# Mutating a minibinder against Cmr5

The target is the CRISPR type III-B/RAMP module-associated protein Cmr5 from Kyrpidia.

Target sequence: MQTRQQQWARDVYEKIDRVEKRSREEQKDYGRICVSFPALLHASGLCQAVAFCQAKGSAPGREHFIQFLNDLADTVGVDHSWTVAREADLVQYMRLTQRVMQAATWYKRYAEAILKVQPGED

Starting binder sequence: MSEFQRTLLELIEMADKAETMEELKAAAKGFKKLRKELAKYVKTSPEAARLYTITQDILALINMVYDESDLPTFKRGLQNFRRQAEQ

Structure prediction before any mutation:
């Protein structure tokens, strides 16, 4: 039985590897979210960070926000709606936020290493 | 207060006052310059490493600002990084 961190590292690697096979523009779009989402989560909390990405992803040409949220949801084991971010009680919300931060950190690490995207770059 | 810390806090104030994307991009140039200078000391100074991480996180947060409607969310989050910088 693998640890949670090993399972998440493998899952995130597979998702980033699929993005690596797309155009450089698509890699940069997705990677920009990966490297920035931990800062957004830290600054705004889980509910606001998810809502921000959902709002952005509703616009044409910004579907990579929704792609990232779906991938992150799959990694941490929540529904793609992210309804749990609004409806969890305080204890569950805090635990979910910790899990999401840990998973999002893997996305950032692999976006930097594999997609070659850095925080604060266009 | 170190010179690097003072510079970071001044840049945070500049970003907090930004009302246009042009003003925010000007602040971002300042943060990028500070990041480059801090990078020279991150291996030998825990304070430089701490300030480098804060600067990186602010730049990452600026990357999530697509237009002026995003500025209130950015500024709310920026206060968290101001508090970290002041420690």
């Amino acid at each position: 039985m693998q640890t949670r961190q090993q399972q998440w590292a493998r899952d995130v690697y597979e998702k980033i590897d699929r993005v690596e096979k797309r155009s450089r523009e698509e890699q940069k779009d997705y990677g920009r979210i990966c490297v920035s989402f931990p800062a957004l989560l830290h600054a705004s909390g889980l509910c606001q960070a998810v809502a921000f990405c959902q709002a952005k992803g509703s616009a044409p040409g910004r579907e990579h926000f929704i792609q990232f949220l779906n991938d992150l949801a799959d990694t941490v084991g929540v529904d793609h709606s992210w309804t749990v971010a609004r409806e969890a009680d305080l204890v569950q919300y805090m635990r979910l936020t910790q899990r999401v931060m840990q998973a999002a950190t893997w996305y950032k690490r692999y976006a930097e290493a594999i997609l070659k995207v850095q925080p604060g770059e266009d | 207060m170190s010179e690097f810390q003072r510079t970071l806090l001044e840049l945070i104030e500049m970003a907090d006052k930004a009302e246009t994307m042009e003003e925010l991009k000007a602040a971002a140039k300042g943060f990028k310059k500070l990041r480059k200078e801090l990078a020279k000391y991150v291996k030998t100074s825990p304070e430089a490493a701490r300030l480098y991480t804060i600067t990186q996180d602010i730049l990452a947060l600026i990357n999530m600002v697509y237009d002026e409607s995003d500025l209130p969310t950015f500024k709310r989050g920026l206060q968290n990084f101001r508090r970290q910088a002041e420690q």

All structures here are computed, and every effect on binding is an estimate that no experiment has tested.

## Step 1

The starting binder, our first template, receives Y to W at position 66, D to V at 70 and F to I at 81. The predicted binding verdict: much worse. In the template, loop residue Y66 lies against target R32, K56, R62 and F65, while on helix 4, D70 forms a salt bridge with target K56 and F81 meets target H42 and A43. The variant cannot be placed reliably, leaving each mutation's share unknown.

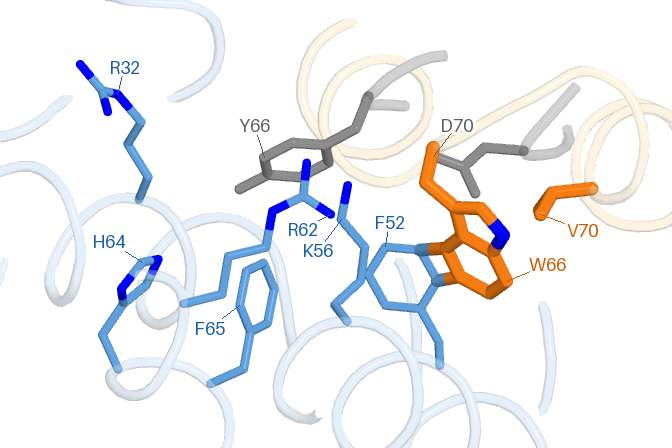
Y to W at 66 and D to V at 70 near target F52, K56 and R62, with old side chains gray, new ones orange and target residues blue. Throughout, dashed lines are the polar contacts of just the one model drawn; the discussion ignores those that don't recur across predictions.

## Step 2

Predicted affinity after R to Y at position 35 and Y to W at 66 stands far below the template's. Binder position 35, on helix 2, loses its hydrogen bond to the backbone of target P119, and the larger ring at 66 trades target K56 for H64. New hydrogen bonds from binder N63 apparently do not compensate.

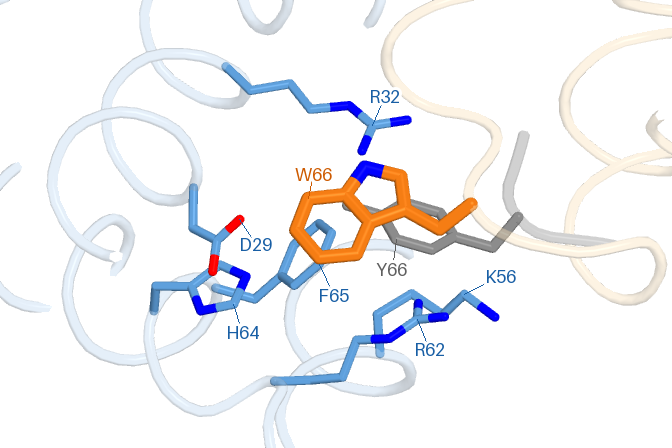
Y to W at 66 among target R32, K56, R62, H64 and F65.

## Step 3

The variant with L to F at position 59, M to W at 64 and Y to K at 66 loses much of its predicted affinity. No dependable bound arrangement emerges. Binder M64, on helix 3, fits against target S36 and F52, where tryptophan may be too bulky, and lysine at 66 would face positively charged neighbours.

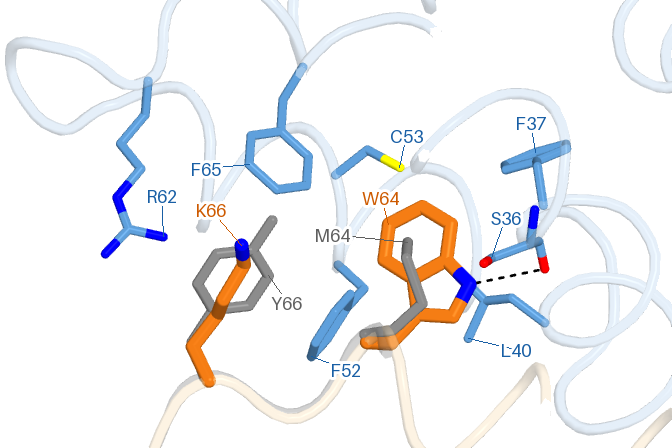
M to W at 64 and Y to K at 66 near target S36, F52 and R62.

## Step 4

What Q to I at position 56, D to M at 67 and F to S at 81 do to modelled binding is weaken it sharply. The new contacts are uncertain, but a small polar serine seems a poor substitute for the binder's F81 ring against target H42 and A43.

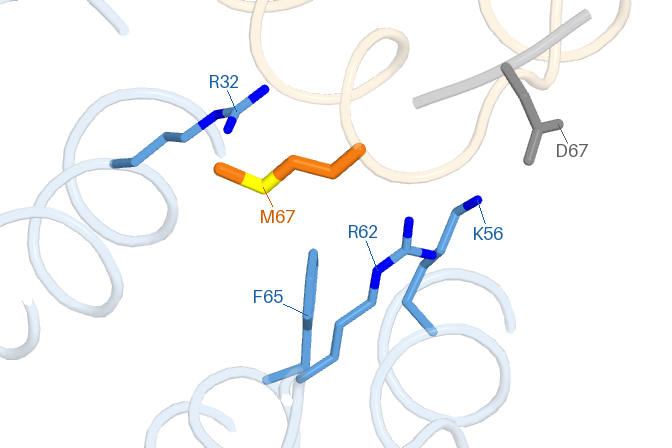
D to M at 67, overlaid on the template's pose, near target K56 and R62.

## Step 5

The computed outcome of L to I at position 61 and Y to W at 66 is a large loss of binding. Binder L61 rests on target L40 and A43, and isoleucine, which branches nearer the backbone, may fit differently. However, the variant has no convincing pose, and the tryptophan is an equally plausible cause.

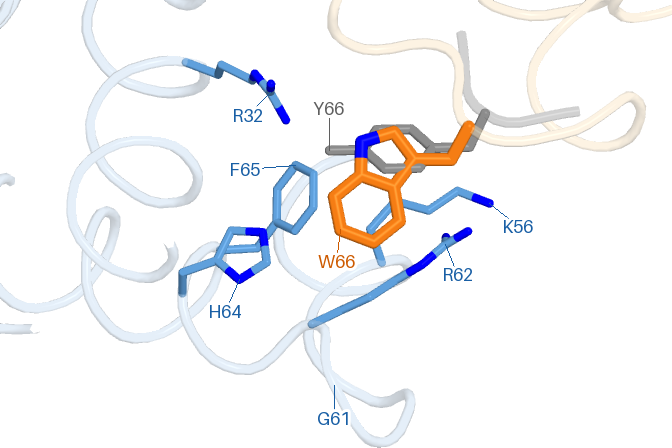
Y to W at 66 beside target R32, R62 and F65.

## Step 6

When K to R at position 32, D to R at 57 and D to G at 70 enter the template, predicted binding declines steeply. Binder R32 gains a salt bridge to target D122, but glycine at 70 gives up the bridge to target K56 and most of the contact with F52. That loss may outweigh the gain.

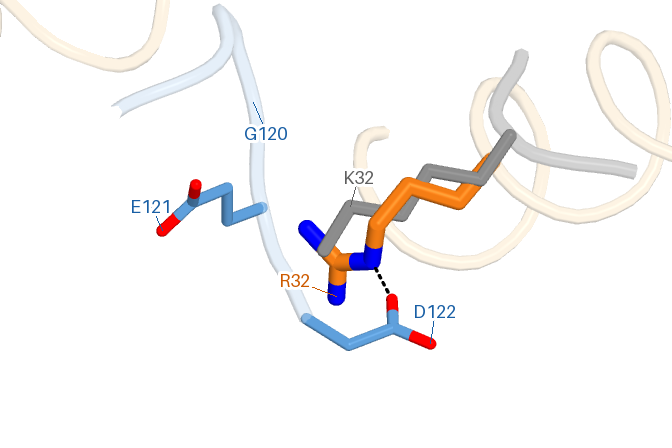
K to R at 32 near target G120, E121 and D122.

## Step 7

The predicted verdict on L to H at position 61 and N to D at 63: about steady. The histidine only grazes the target, while the aspartate hydrogen-bonds to the backbone of target G120. A new salt bridge from binder D57 to target K108 may help offset the lost packing. The template stays unchanged.

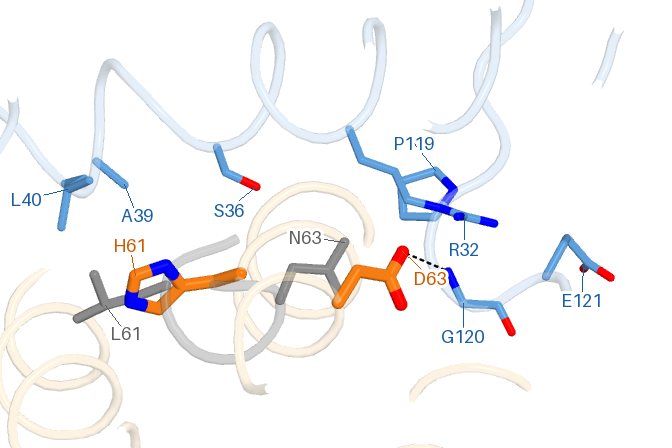
L to H at 61 and N to D at 63 near target S36, L40 and G120.

## Step 8

Expected affinity after Y to R at position 66 and N to S at 80 falls far below the template's. The model finds no reliable placement. Arginine may be repelled by target R32, K56 and R62, and serine may be too short to keep binder N80's hydrogen bond to the backbone of target H42.

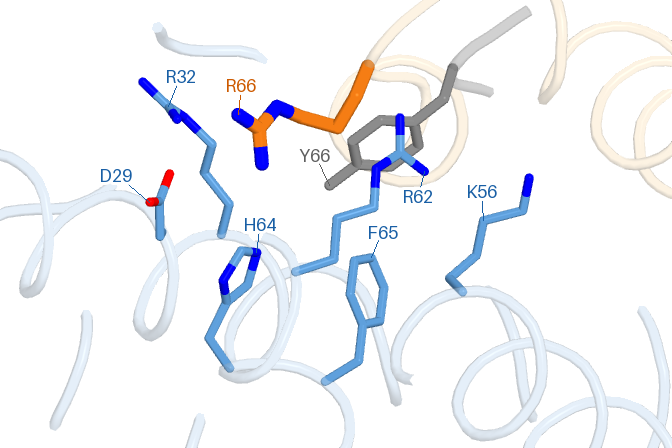
Y to R at 66 among target R32, K56 and R62.

## Step 9

The variant with D to E at position 57, Y to N at 66 and F to L at 81 loses a great deal of predicted affinity. Binder N66 hydrogen-bonds to target K56 but lacks tyrosine's packing against target R32 and F65, and binder L81 makes no lasting contact. The glutamate's closer fit to target A39 seems too little in return.

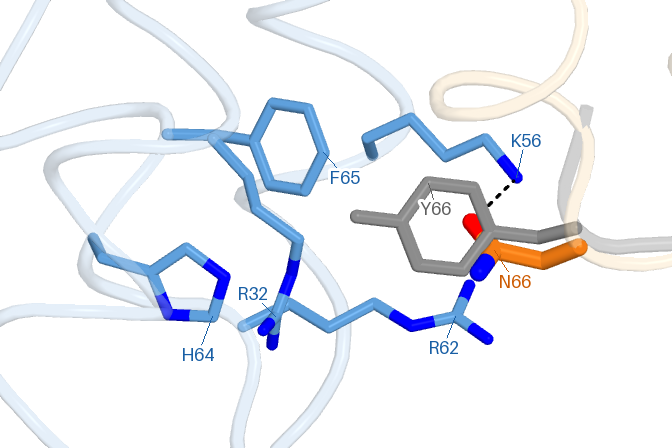
Y to N at 66 near target K56, R62 and F65.

## Step 10

What K to R at position 32 and M to L at 64 do to predicted binding is strengthen it. Leucine keeps methionine's contacts with target S36 and F52 and adds L40 and F65, suggesting that its branched tip suits this largely hydrophobic patch. Binder R32 pairs with target D122 and hydrogen-bonds to the backbone of target G120. Either mutation could drive the gain, and both pass into the new template.

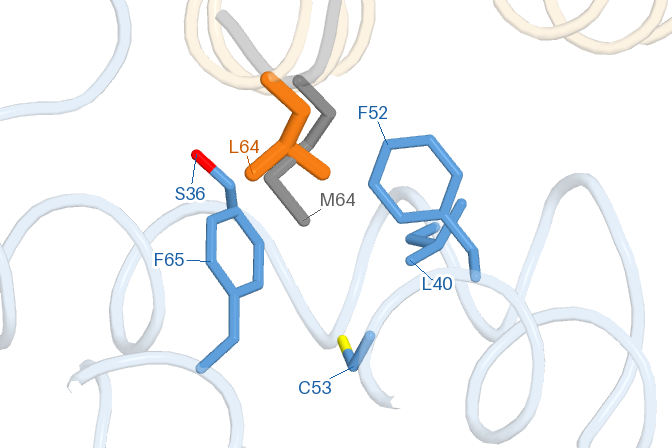
M to L at 64 among target S36, L40, F52 and F65.

## Step 11

For N to H at position 63 and L to R at 64, the predicted outcome is a heavy loss of binding. The variant has no trustworthy pose. Arginine would bring a charge into leucine's nonpolar surroundings, probably at a high cost, and histidine may disturb binder N63's hydrogen bond to the backbone of target E121.

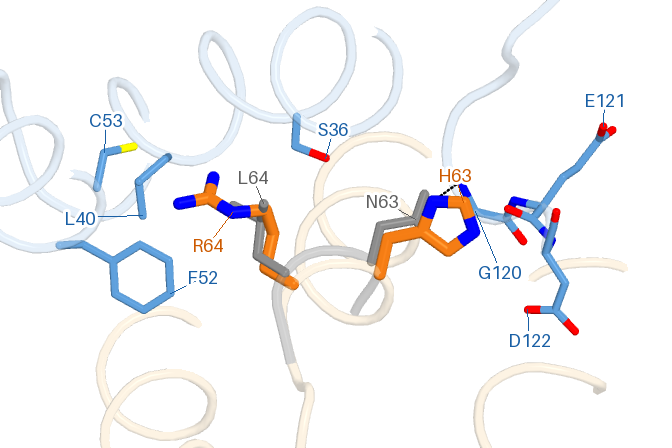
N to H at 63 and L to R at 64 near target L40, F52 and E121.

## Step 12

When D to G at position 57, L to M at 61 and T to I at 73 are introduced, modelled binding improves greatly. The binder shifts: its residue 61 moves from target A39 and L40 to F52, and its I73 covers target F52, A55 and K56. Binder T53 now meets target H42 and A43, while contacts with target P119 and G120 are lost. Glycine may make room for the shift as the hydrophobic side chains gather around target F52, but no mutation is tested alone. This variant becomes the template.

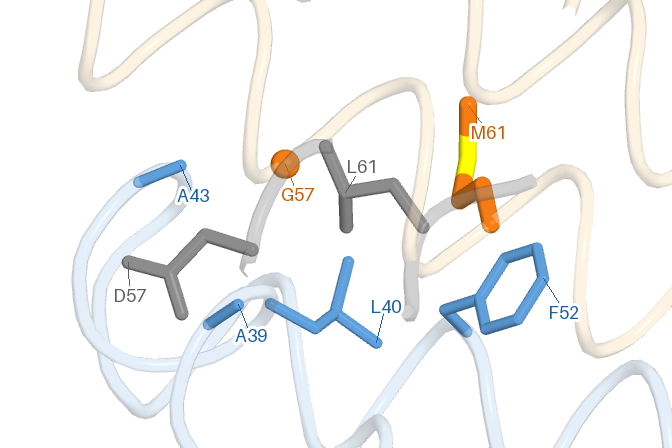
L to M at 61 and D to G at 57 near target A39, L40, A43 and F52.

## Step 13

The computed binding verdict on R to A at position 32 and L to A at 64: much worse. The variant's placement is unresolved. Binder R32 only brushes target E121 in this template, whereas L64 nestles among target R32, I33, S36, F52 and F65, so shortening the leucine is the likelier cause.

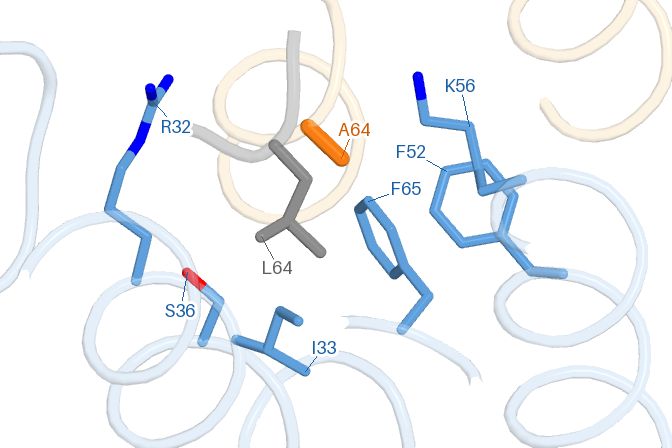
L to A at 64 among target I33, S36, F52 and F65.

## Step 14

Predicted affinity after I to Y at position 73 and F to L at 74 stands roughly level with the template's. Tyrosine keeps target A55 and K56 and exchanges F52 for A59, while binder F74 has little contact to lose. Neither mutation is carried forward.

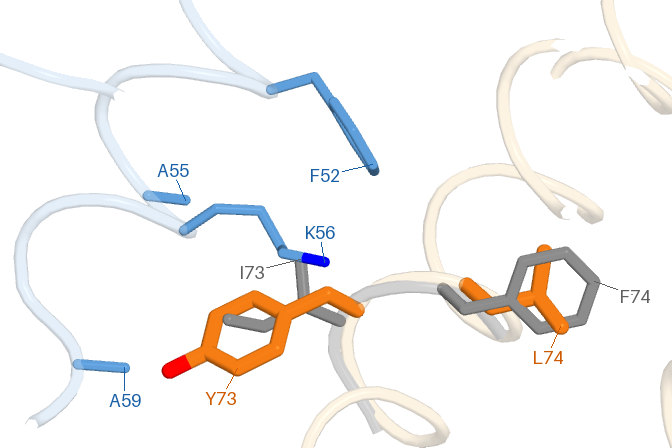
I to Y at 73 and F to L at 74 near target F52, A55, K56 and A59.

## Step 15

The variant with L to I at position 64 and D to S at 70 loses predicted affinity by a wide margin. Its contacts cannot be read with confidence. Serine cannot reproduce binder D70's salt bridges to target K56 and R62, and isoleucine, though leucine's size, may have an unsuitable shape.

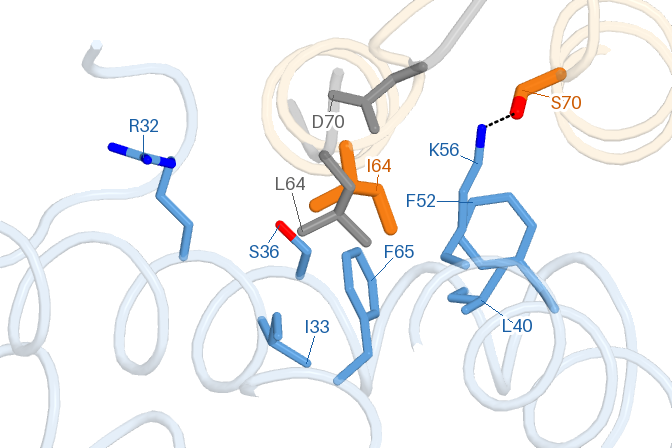
L to I at 64 and D to S at 70 near target F52, K56 and F65.

## Step 16

The expected effect of A to Q at position 60, L to W at 64 and I to D at 73 is to weaken binding severely. No clear pose results. Binder A60 sits against target S36 and L40, so glutamine, like the tryptophan, may crowd the interface, while aspartate would put a charge beside target F52.

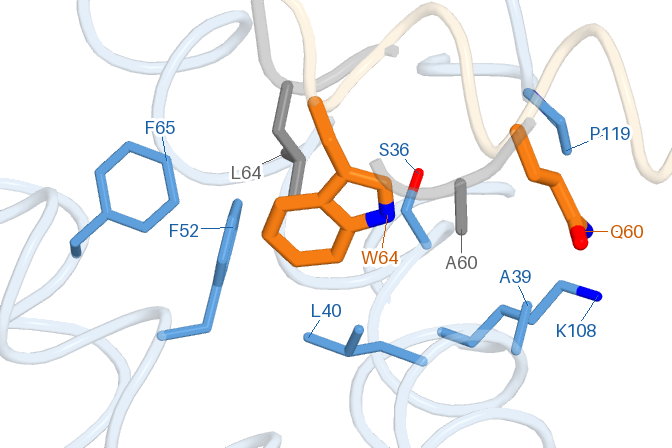
A to Q at 60 and L to W at 64 near target S36, L40 and F52.

## Step 17

The modelled outcome of L to Q at position 64 and D to V at 70 is a large drop in binding. The bound geometry is uncertain, but both mutations look mismatched: a polar amide faces a hydrophobic patch, and an uncharged valine faces target K56 and R62.

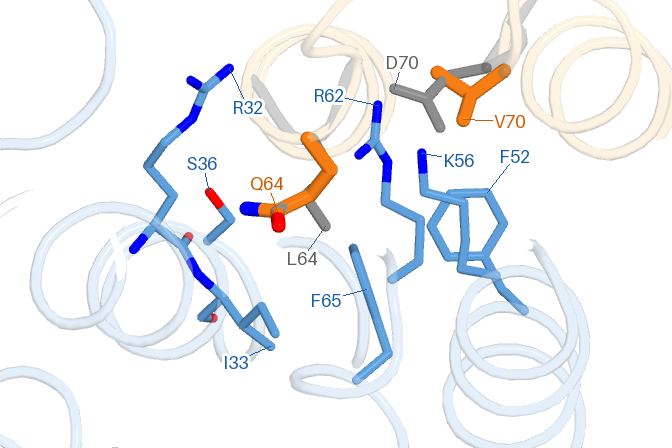
L to Q at 64 and D to V at 70, overlaid on the template's pose, near target F52, K56 and R62.

## Step 18

When L to M at position 64, Y to E at 66 and Q to M at 84 enter the template, predicted binding holds about steady. Binder M64 retains most of leucine's contacts, while M84 loses a hydrogen bond to the backbone of target A43. Glutamate keeps the hydrogen bond to target H64 and forms a salt bridge with target R62, perhaps balancing the lost ring and the like charge of target D29 nearby. The template is kept.

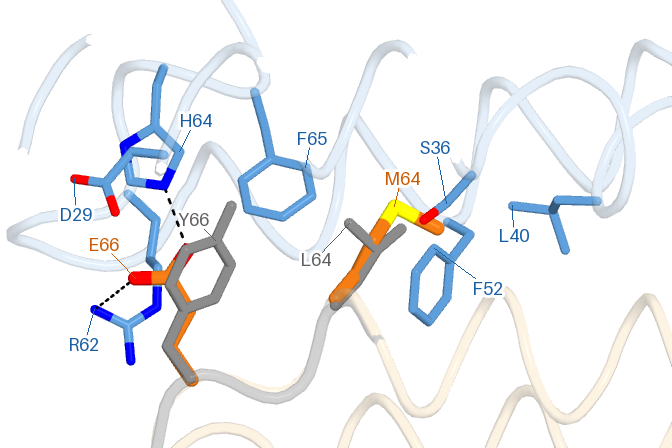
L to M at 64 and Y to E at 66 near target D29, F52, R62 and H64.

## Step 19

The predicted binding verdict on G to A at position 30, T to G at 53 and Y to E at 66: worse. Glutamate behaves as in step 18, and binder position 30 makes no stable target contact. The difference may lie in losing binder T53's packing against target H42 and A43, or in glycine loosening helix 3.

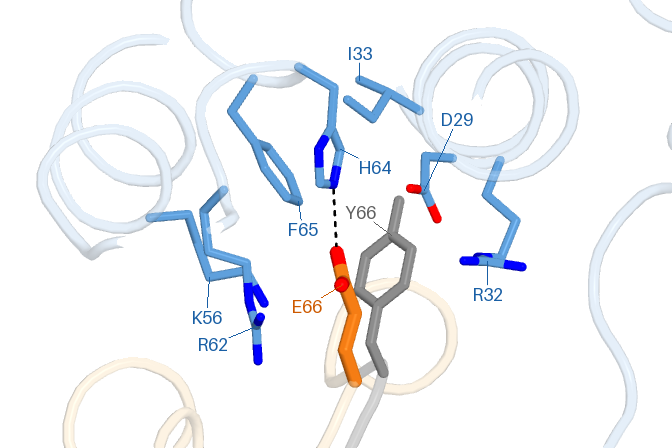
Y to E at 66 near target D29, R62 and H64.

## The resulting design and what Cmr5 favors

The best design comes from step 12 and is predicted to bind far better than the start. It carries K to R at position 32, D to G at 57, L to M at 61, M to L at 64 and T to I at 73.

Final binder sequence: MSEFQRTLLELIEMADKAETMEELKAAAKGFRKLRKELAKYVKTSPEAARLYTITQGILAMINLVYDESDLPIFKRGLQNFRRQAEQ

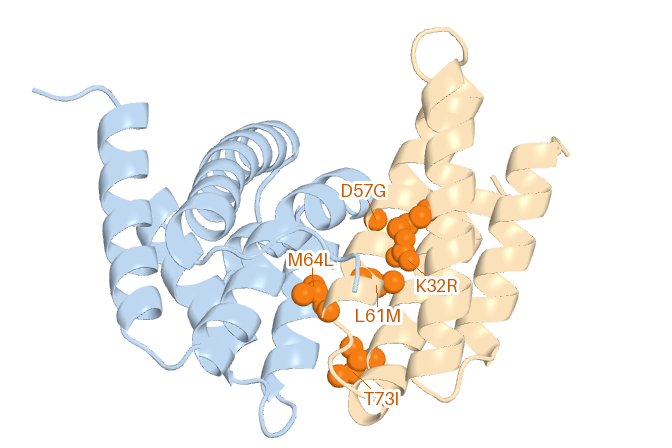
The final complex, with the target pale blue, the binder pale orange and side chains that differ from the start as orange spheres.

Because every step combines mutations, preferences at single positions are inferences. The predictions favor hydrophobic binder side chains around target F52: methionine at 61, leucine or possibly methionine at 64, and isoleucine at 73, where tyrosine also seems tolerated. Small residues at binder positions 57 and 60 appear to suit the surface near target L40, while binder T53 and F81 cover target A43.

Beside this patch, the predictions favor aspartate at binder position 70, paired with target K56 and R62. Tyrosine at 66 supplies both packing and hydrogen bonds, with glutamate at best an even trade.

The substitutions to avoid in the binder are those that accompany large predicted losses: tiny, polar, charged, bulky or beta-branched residues at 64; tryptophan, asparagine or a positive charge at 66; an uncharged residue at 70; and removal of the aromatic ring at 81.